# Nanobody substitutions against Bacillus Hfq

The target is the RNA-binding protein Hfq from Bacillus: MEETKLKVLQKERNRNRNRNRNTVSLQEKLLQEAMQEKKNVTLILLKGFHIKGTIQGYDLYSILIEAEGKQQLVYKHAISTIRF

Starting nanobody, numbered sequentially along its chain: QVQLVESGGGSVQAGGSLRLSCAASGQISDTLLFGWFRQAPGKEREGVAALTHRLGNTYYADSVKGRFTVSLDNAKNTVYLQMNSLKPEDTALYYCAATEINVVNKLNPTIYAYWGQGTQVTVSA

Computed backbone of the complex, before any changes:
């Protein structure tokens, strides 16, 4: 079990890379497209609040959204749905 | 968490070609944005080309469109910059960079977190 921990981690990374080459992340595709096309999207938060605006940027954990000239950083874990 | 090592720089005459390589290692995620930047003496660092890792979308500065091509070898985690029809104005120190931050202007150096050491490109008249 411990003799191959490094090799198991390496094999898991290689499998994940191979799957990723053959498939496109749906989240990445939709976020990039919405941002580049300046789509007006709705972030529906887990508590039911809606934030409408345009995506100005994002990283692994968060989305920067702008509405009425004001920017909000919204953490992805607070979002239930993104309506594009 | 990402290490970048450039290679392939050198001297060529105007009209020549060079291919730069950027070997990426460490935590290479699908959502990385790779960029090529350059800095001539006395000038600010400027964006040249960018590529989204998984999606493979490419972006170019107007000054290099049609002459430069950015590409990625996923098996080797290596980003390339093919530079054709080189001009003296292309002379600069070229940097590879990477970031997890995605914005509309992908050639903005301020969003990039990881940088290589640079490789010199010199184009003589």
């Amino acid at each position: 079990m411990e003799e191959t921990k490094l090799k198991v981690l390496q094999k898991e990374r290689n499998r994940n890379r191979n799957r990723n080459r053959n498939t496109v992340s749906l989240q990445e595709k939709l976020l990039q497209e919405a941002m580049q096309e300046k789509k007006n999207v709705t972030l529906i938060l887990l508590k039911g609040f809606h934030i409408k605006g345009t995506i100005q940027g994002y990283d692994l954990y968060s989305i920067l959204i702008e509405a009425e000239g004001k920017q909000q950083l919204v953490y992805k874990h607070a979002i239930s749905t993104i309506r594009f | 968490q990402v290490q970048l090592v450039e290679s392939g720089g050198g001297s060529v005459q105007a009209g020549g070609s060079l291919r730069l390589s950027c070997a990426a290692s460490g935590q290479i995620s699908d959502t990385l944005l790779f960029g090529w930047f350059r800095q001539a003496p006395g000038k600010e660092r400027e964006g040249v080309a960018a590529l989204t890792h998984r999606l493979g979308n490419t972006y170019y500065a107007d000054s290099v469109k049609g002459r430069f091509t950015v590409s990625l070898d996923n098996a080797k985690n290596t980003v390339y910059l093919q530079m054709n029809s080189l001009k003296p104005e292309d002379t600069a120190l070229y940097y590879c960079a990477a970031t997890e931050i995605n914005v509309v202007n992908k050639l903005n150096p301020t969003i990039y977190a990881y940088w290589g050491q640079g490789t010199q490109v010199t184009v003589s008249a």

All structures, and all gains, losses and neutral effects described here, are computed rather than measured.

## Trial 1: Thr52Ser

Thr52Ser, in the nanobody's CDR2, is predicted to be damaging relative to the starting design, which serves as the template. Thr52 only grazes target Gln32, yet with serine the complex cannot be modelled reliably. So faint a contact does not explain the loss, though the missing methyl group may help support the loop.

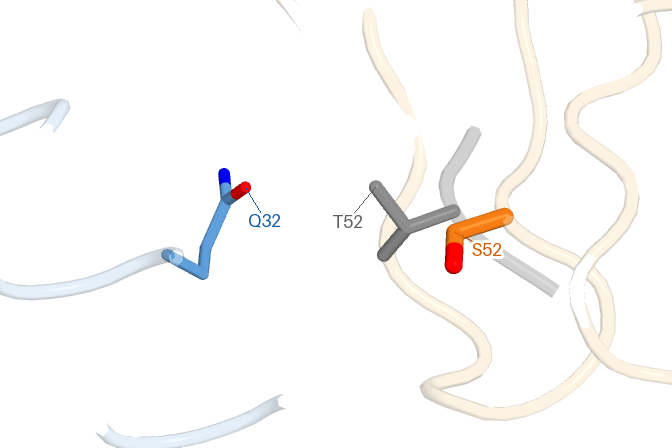
Thr52Ser near target Gln32, with the old side chain gray, the new one orange and target residues blue. Here and below, any dashes link polar atoms that lie close in one sampled model; the discussion ignores those that don't recur across predictions.

## Trial 2: Leu55Asp, Val103Ile, Val104Thr

Together, Leu55Asp in CDR2 and Val103Ile and Val104Thr in CDR3 are predicted to be severely damaging. In the template, Leu55 lies against Glu28, Lys29 and Gln32 of a target helix, Val104 rests on target Met35, and Val103 skims the surface nearby. The variant has no dependable placement. Two nonpolar contact residues become polar, and Asp55 could be repelled by Glu28, but their effects cannot be separated.

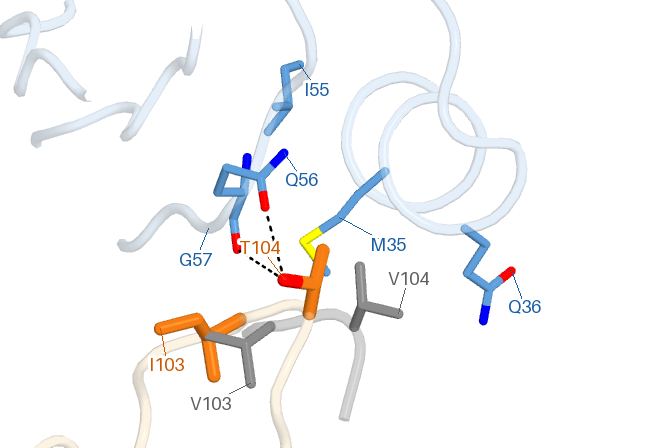
Val104Thr and Val103Ile beside target Met35, Gln36, Gln56 and Gly57.

## Trial 3: Leu55Lys, Asn102Ile, Val104Leu

Severe damage is also predicted for Leu55Lys, Asn102Ile and Val104Leu combined. The template's Asn102 lies against Tyr58, in a target strand, and the two share a backbone-to-backbone hydrogen bond. Isoleucine branches close to that backbone, Leu104 adds bulk by target Met35, and Lys55 brings charge to a packing site. Any of these might explain why no trustworthy complex emerges.

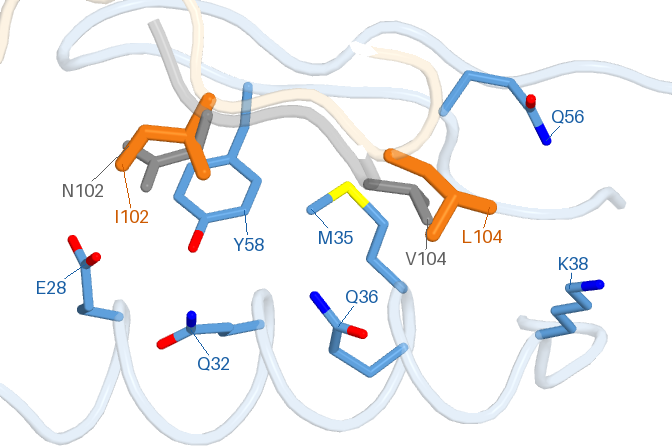
Asn102Ile and Val104Leu with target Gln32, Met35 and Tyr58.

## Trial 4: Leu55Thr

On its own, Leu55Thr is predicted to be highly damaging. Leucine's contacts with target Glu28, Lys29 and Gln32 give way to an uncertain binding position. Although those residues are polar, their side chains have carbon-rich stems that a leucine can cover. Threonine is probably too short and polar to do the same.

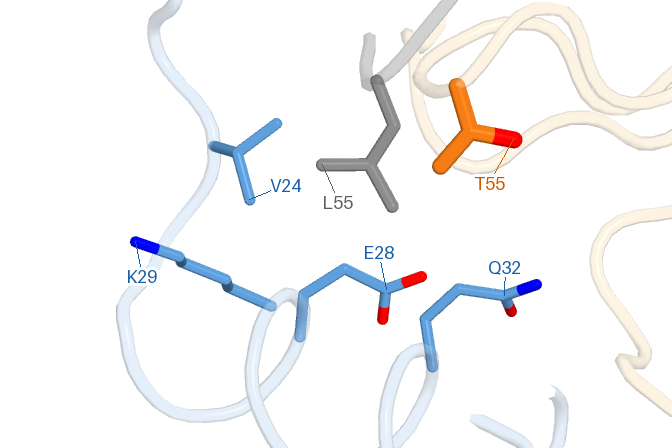
Leu55Thr facing target Val24, Glu28, Lys29 and Gln32.

## Trial 5: Tyr59Ile

The CDR2 substitution Tyr59Ile is predicted to be tolerated, with essentially no net change, and is not kept. The tyrosine brushes target Gln32 and Gln36, while isoleucine makes no lasting contact. Elsewhere, nanobody Leu55 reaches target Val24, Asn57 hydrogen-bonds to target Gln36, and Asn102 replaces Lys106 as the partner of target Gln32. The ring appears dispensable in this template, perhaps because other residues compensate.

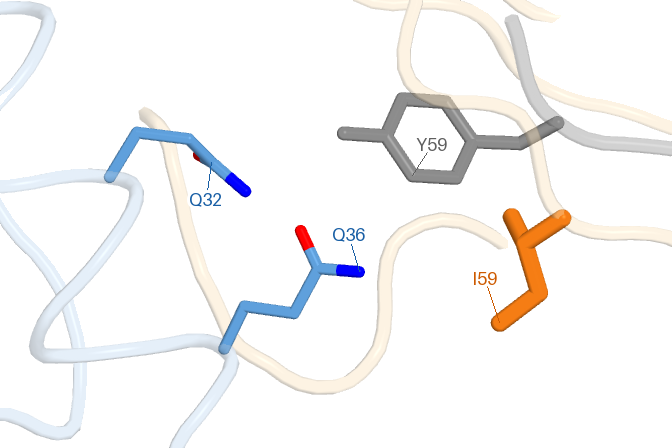
Tyr59Ile near target Gln32 and Gln36.

## Trial 6: Arg54Val, Leu55Phe, Ile101Arg

The combination of Arg54Val, Leu55Phe and Ile101Arg is predicted to be damaging. Nanobody Arg54 normally hydrogen-bonds to the backbone of target Asn20 and lies against Asn20 and Thr23, while Ile101 has only marginal contact with target Tyr58 and Asp59. The variant's placement is unreliable. Valine has no side-chain donor, and phenylalanine may fit the helix less well than leucine, but neither is tested alone.

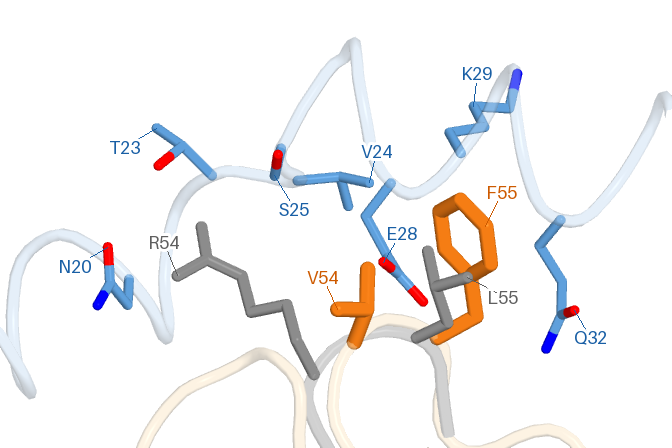
Leu55Phe and Arg54Val, laid onto the template's pose, near target Asn20, Thr23, Glu28, Lys29 and Gln32.

## Trial 7: Asp30Asn, Arg54His, Val104Asn

Asp30Asn in CDR1, with Arg54His and Val104Asn, is predicted to be tolerated but no better, so the template stands. The nanobody shifts on the target. His54 trades arginine's contacts for hydrogen bonds to the backbone of target Thr23 and Ser25, and meets Val24, Ser25 and Glu28. Asn104 stays against target Met35 and adds a hydrogen bond to its backbone.

Asn30 grazes target Asn20, where aspartate had no stable contact, and Leu55 loses target Lys29. Polar side chains thus seem acceptable at nanobody positions 54 and 104 when they find backbone partners.

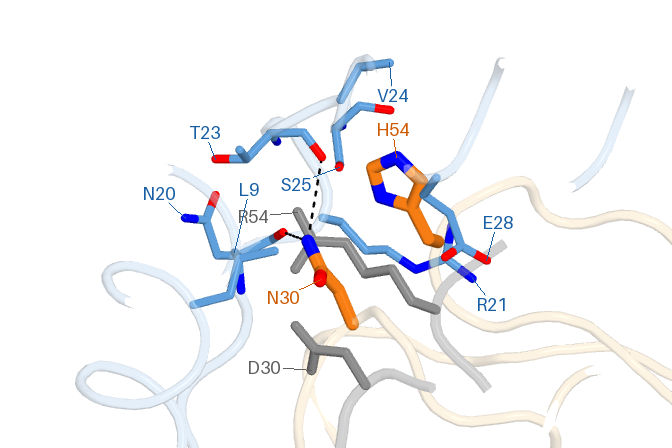
Arg54His and Asp30Asn near target Asn20, Thr23, Val24, Ser25 and Glu28.

## Trial 8: Asn102Tyr

The single substitution Asn102Tyr is predicted to be severely damaging. Asparagine's backbone pairing with target Tyr58 is replaced by a complex too uncertain to interpret. Tyrosine has the same backbone atoms, so the side chain is the likely cause: a large ring may not fit where the two backbones must approach closely.

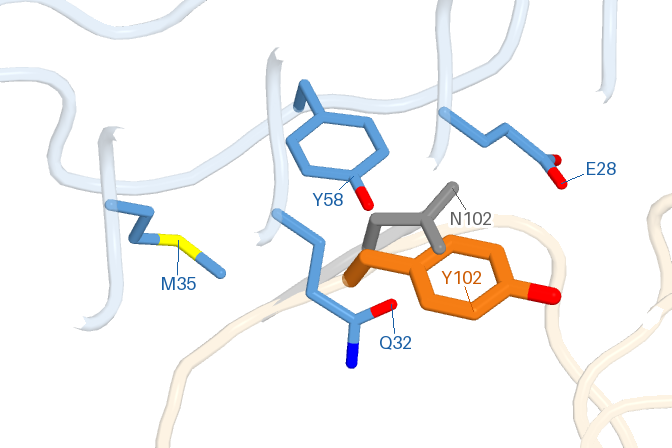
Asn102Tyr among target Glu28, Gln32, Met35 and Tyr58.

## Trial 9: Arg54Ser, Tyr59Pro, Asn102Thr

The prediction for Arg54Ser, Tyr59Pro and Asn102Thr together is heavy damage. No credible binding position remains. Serine lacks arginine's reach toward target Asn20, proline may distort the nanobody strand at the end of CDR2, and threonine adds branching beside the backbone bond to target Tyr58. The share of each is unknown.

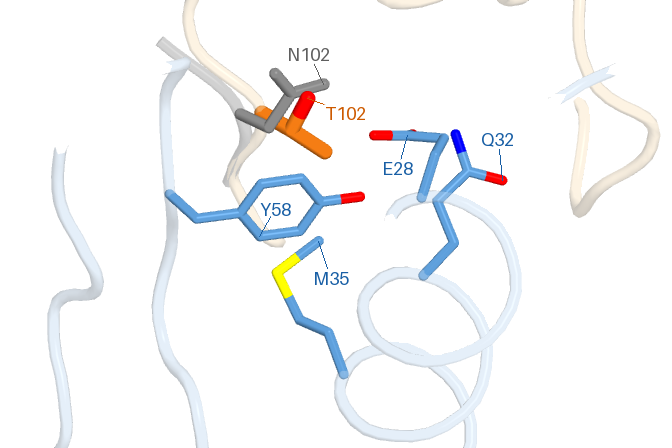
Asn102Thr with target Glu28, Gln32, Met35 and Tyr58.

## Trial 10: Val104Pro

Val104Pro is predicted to be advantageous, and the variant becomes the template. Proline rests on target Met35 as valine does, while nanobody Leu55 gains contact with target Val24 and Asn102 gains a hydrogen bond to target Gln32. The ring offers a compact nonpolar surface and restricts the backbone, so it may hold CDR3 in a shape that suits the target.

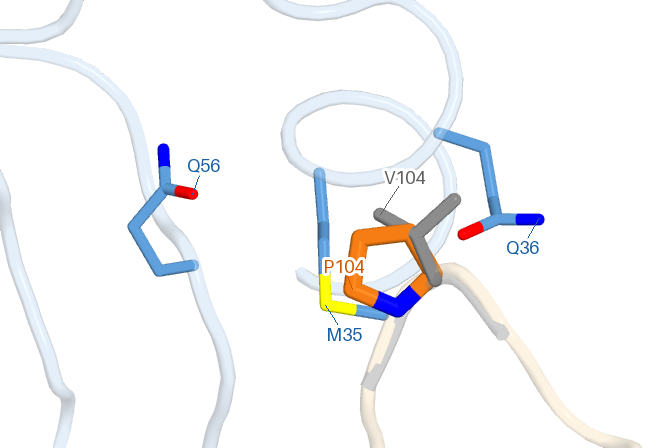
Val104Pro beside target Met35, Gln36 and Gln56.

## Trial 11: Leu55Gly, Tyr59Leu, Val103Thr

Against the new template, Leu55Gly, Tyr59Leu and Val103Thr are jointly predicted to be very damaging. Gly55 gives up all of leucine's contacts, Leu59 loses tyrosine's faint ones, and Thr103 remains peripheral. Nanobody Asn102 gains hydrogen bonds to target Glu28 and Tyr58, but Thr31 leaves target Glu28 and Lys106 releases target Gln32. Given trial 4, removing the leucine is a plausible main cause, though it is not isolated here.

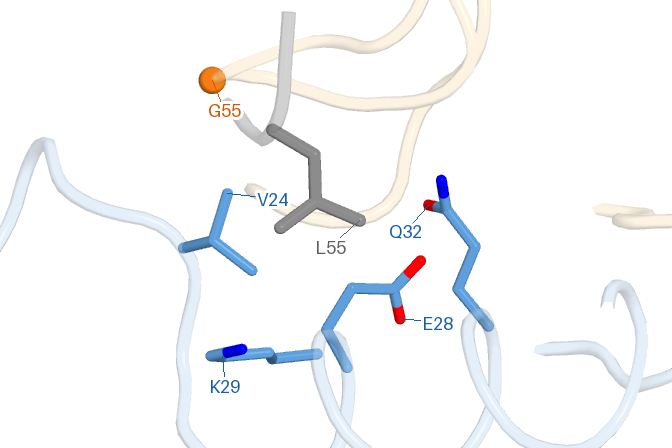
Leu55Gly opposite target Val24, Glu28, Lys29 and Gln32.

## Trial 12: Arg54Gln, Leu55Tyr, Lys106Glu

Combining Arg54Gln, Leu55Tyr and Lys106Glu is predicted to be strongly damaging. In this template, Arg54 lies against target Arg21 and hydrogen-bonds to its backbone, and Lys106 donates a hydrogen bond to target Gln32. The variant cannot be placed with confidence. Glutamate cannot act as that donor, glutamine shortens the reach of residue 54, and tyrosine may crowd the helix.

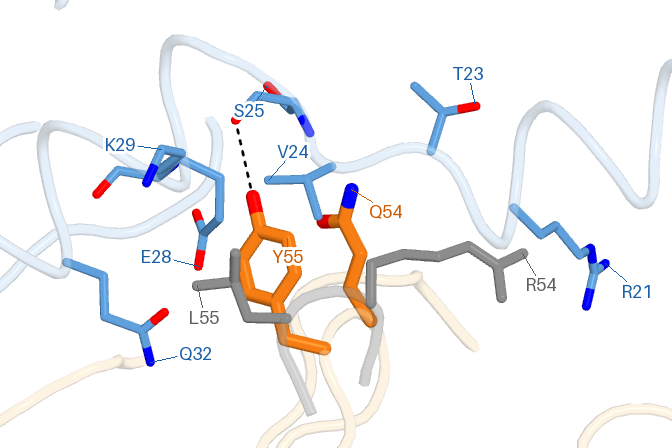
Leu55Tyr and Arg54Gln near target Arg21, Val24, Glu28, Lys29 and Gln32.

## Trial 13: Leu55Tyr, Asn102Gly, Pro104Tyr

Leu55Tyr, Asn102Gly and Pro104Tyr are predicted to be highly damaging as a set. They alter the nanobody's contacts with the target helix, Tyr58 and Met35 at once, and no reliable complex results. Glycine removes the amide that bonds to target Gln32, and both CDR3 substitutions probably loosen the loop.

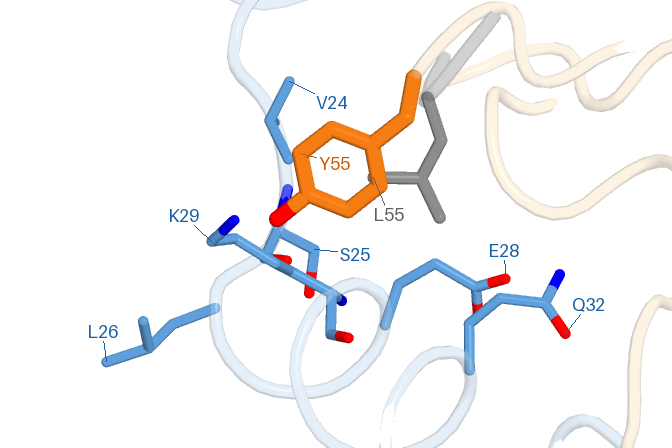
Leu55Tyr, laid onto the template's pose, near target Val24, Glu28, Lys29 and Gln32.

## Trial 14: Leu55Ser

Leu55Ser alone is predicted to be severely damaging. Serine just reaches target Val24 and leaves Glu28, Lys29 and Gln32 without leucine's cover. Nanobody Thr31 also loses target Glu28, and Asn102 loses its bond to target Gln32. This suggests that Leu55 helps seat the other loops as well as providing its own contacts.

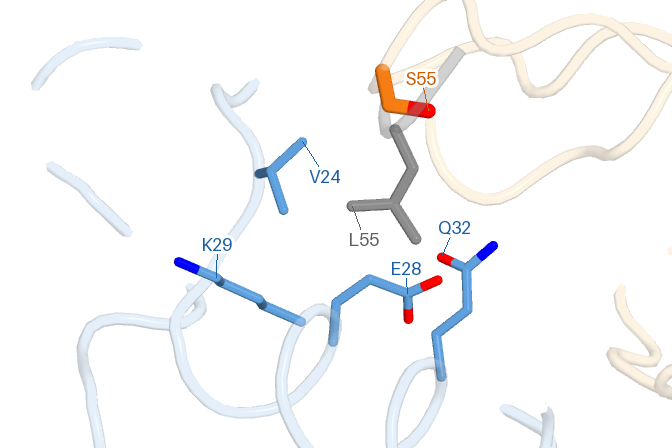
Leu55Ser facing target Val24, Glu28, Lys29 and Gln32.

## Trial 15: Thr31Ile, His53Ser, Glu100Asp

Thr31Ile, His53Ser and Glu100Asp, one in each CDR, are together predicted to be strongly advantageous and are carried into the template. Their own contacts do not explain the gain. Ile31 loses threonine's contact with target Glu28, and residue 53 has no persistent contact before or after. Glu100 skims target Tyr58, Asp59 and Leu60, whereas Asp100 sits near the like charge of Asp59.

The new contacts arise elsewhere: nanobody Asp30 settles against target Leu60, and nanobody Leu32 against target Tyr58 and Asp59, although Leu55 loses target Val24. The substitutions may reposition CDR1, but none can be credited individually.

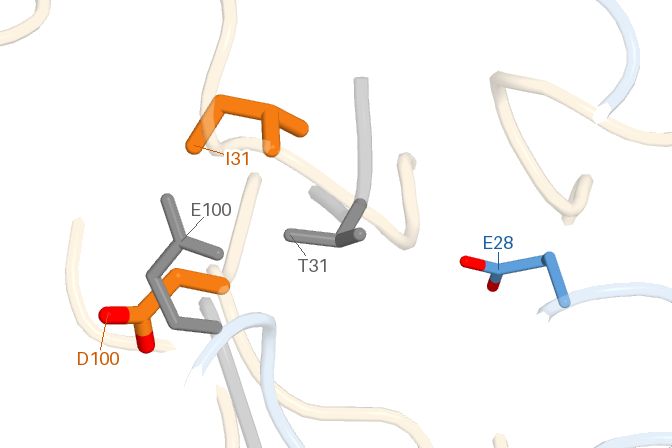
Glu100Asp and Thr31Ile with target Glu28.

## Trial 16: Asp30Ser

Asp30Ser is predicted to be tolerated, with no appreciable change, and is not adopted. Aspartate lies against target Leu60, while the shorter serine hardly reaches it. Neither the charge nor that close contact appears essential.

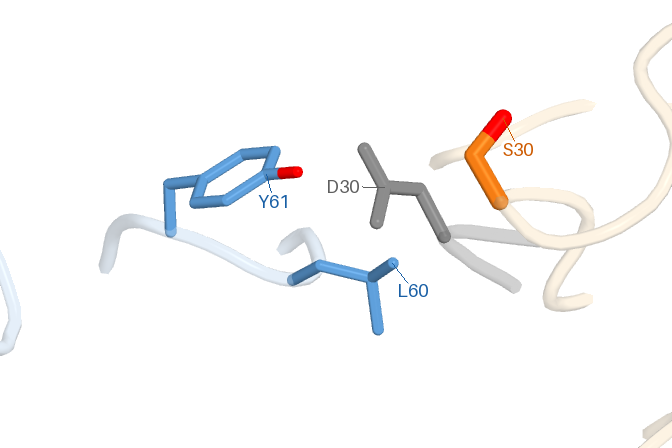
Asp30Ser near target Leu60 and Tyr61.

## The resulting design

The best design is that of trial 15, carrying Thr31Ile, His53Ser, Glu100Asp and Val104Pro. It is predicted to be far better than the start, and its interface is modelled with confidence.

Final sequence: QVQLVESGGGSVQAGGSLRLSCAASGQISDILLFGWFRQAPGKEREGVAALTSRLGNTYYADSVKGRFTVSLDNAKNTVYLQMNSLKPEDTALYYCAATDINVPNKLNPTIYAYWGQGTQVTVSA

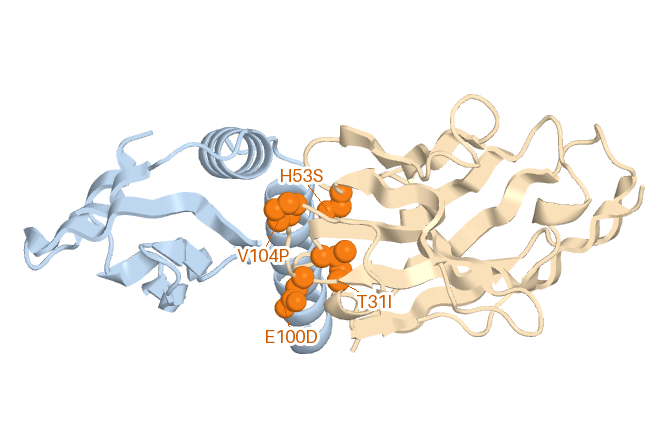
The whole final complex, with the target pale blue, the nanobody pale orange and side chains that differ from the start as orange spheres.

## What Hfq wants from a binder

The predictions favor a nanobody that spans the target helix from Glu28 to Gln36 and the neighboring stretch from Tyr58 to Leu60. Leucine is preferred at nanobody position 55, covering target Glu28, Lys29 and Gln32. Asparagine suits position 102, pairing with the backbone of target Tyr58 and hydrogen-bonding to Gln32. Proline is favored at 104, against target Met35.

In the final model, nanobody Lys106 hydrogen-bonds to target Gln32 and Gln36, and Tyr59 to Gln32. Nanobody Leu32 covers target Tyr58 and Asp59, Asp30 and Arg54 flank target Leu60, and Ile28, Ser29 and framework Asn77 meet target Arg21. Ile31, Ser53 and Asp100 are favored as a set. Nanobody position 30 accepts serine, and position 59 accepts isoleucine in the starting design.

The predictions argue against small polar residues at nanobody position 55, tyrosine at 102 and serine at 52. Charged or aromatic residues and glycine at 55, other replacements at 102, and glutamate at 106 also fare poorly, though they appear only alongside other substitutions.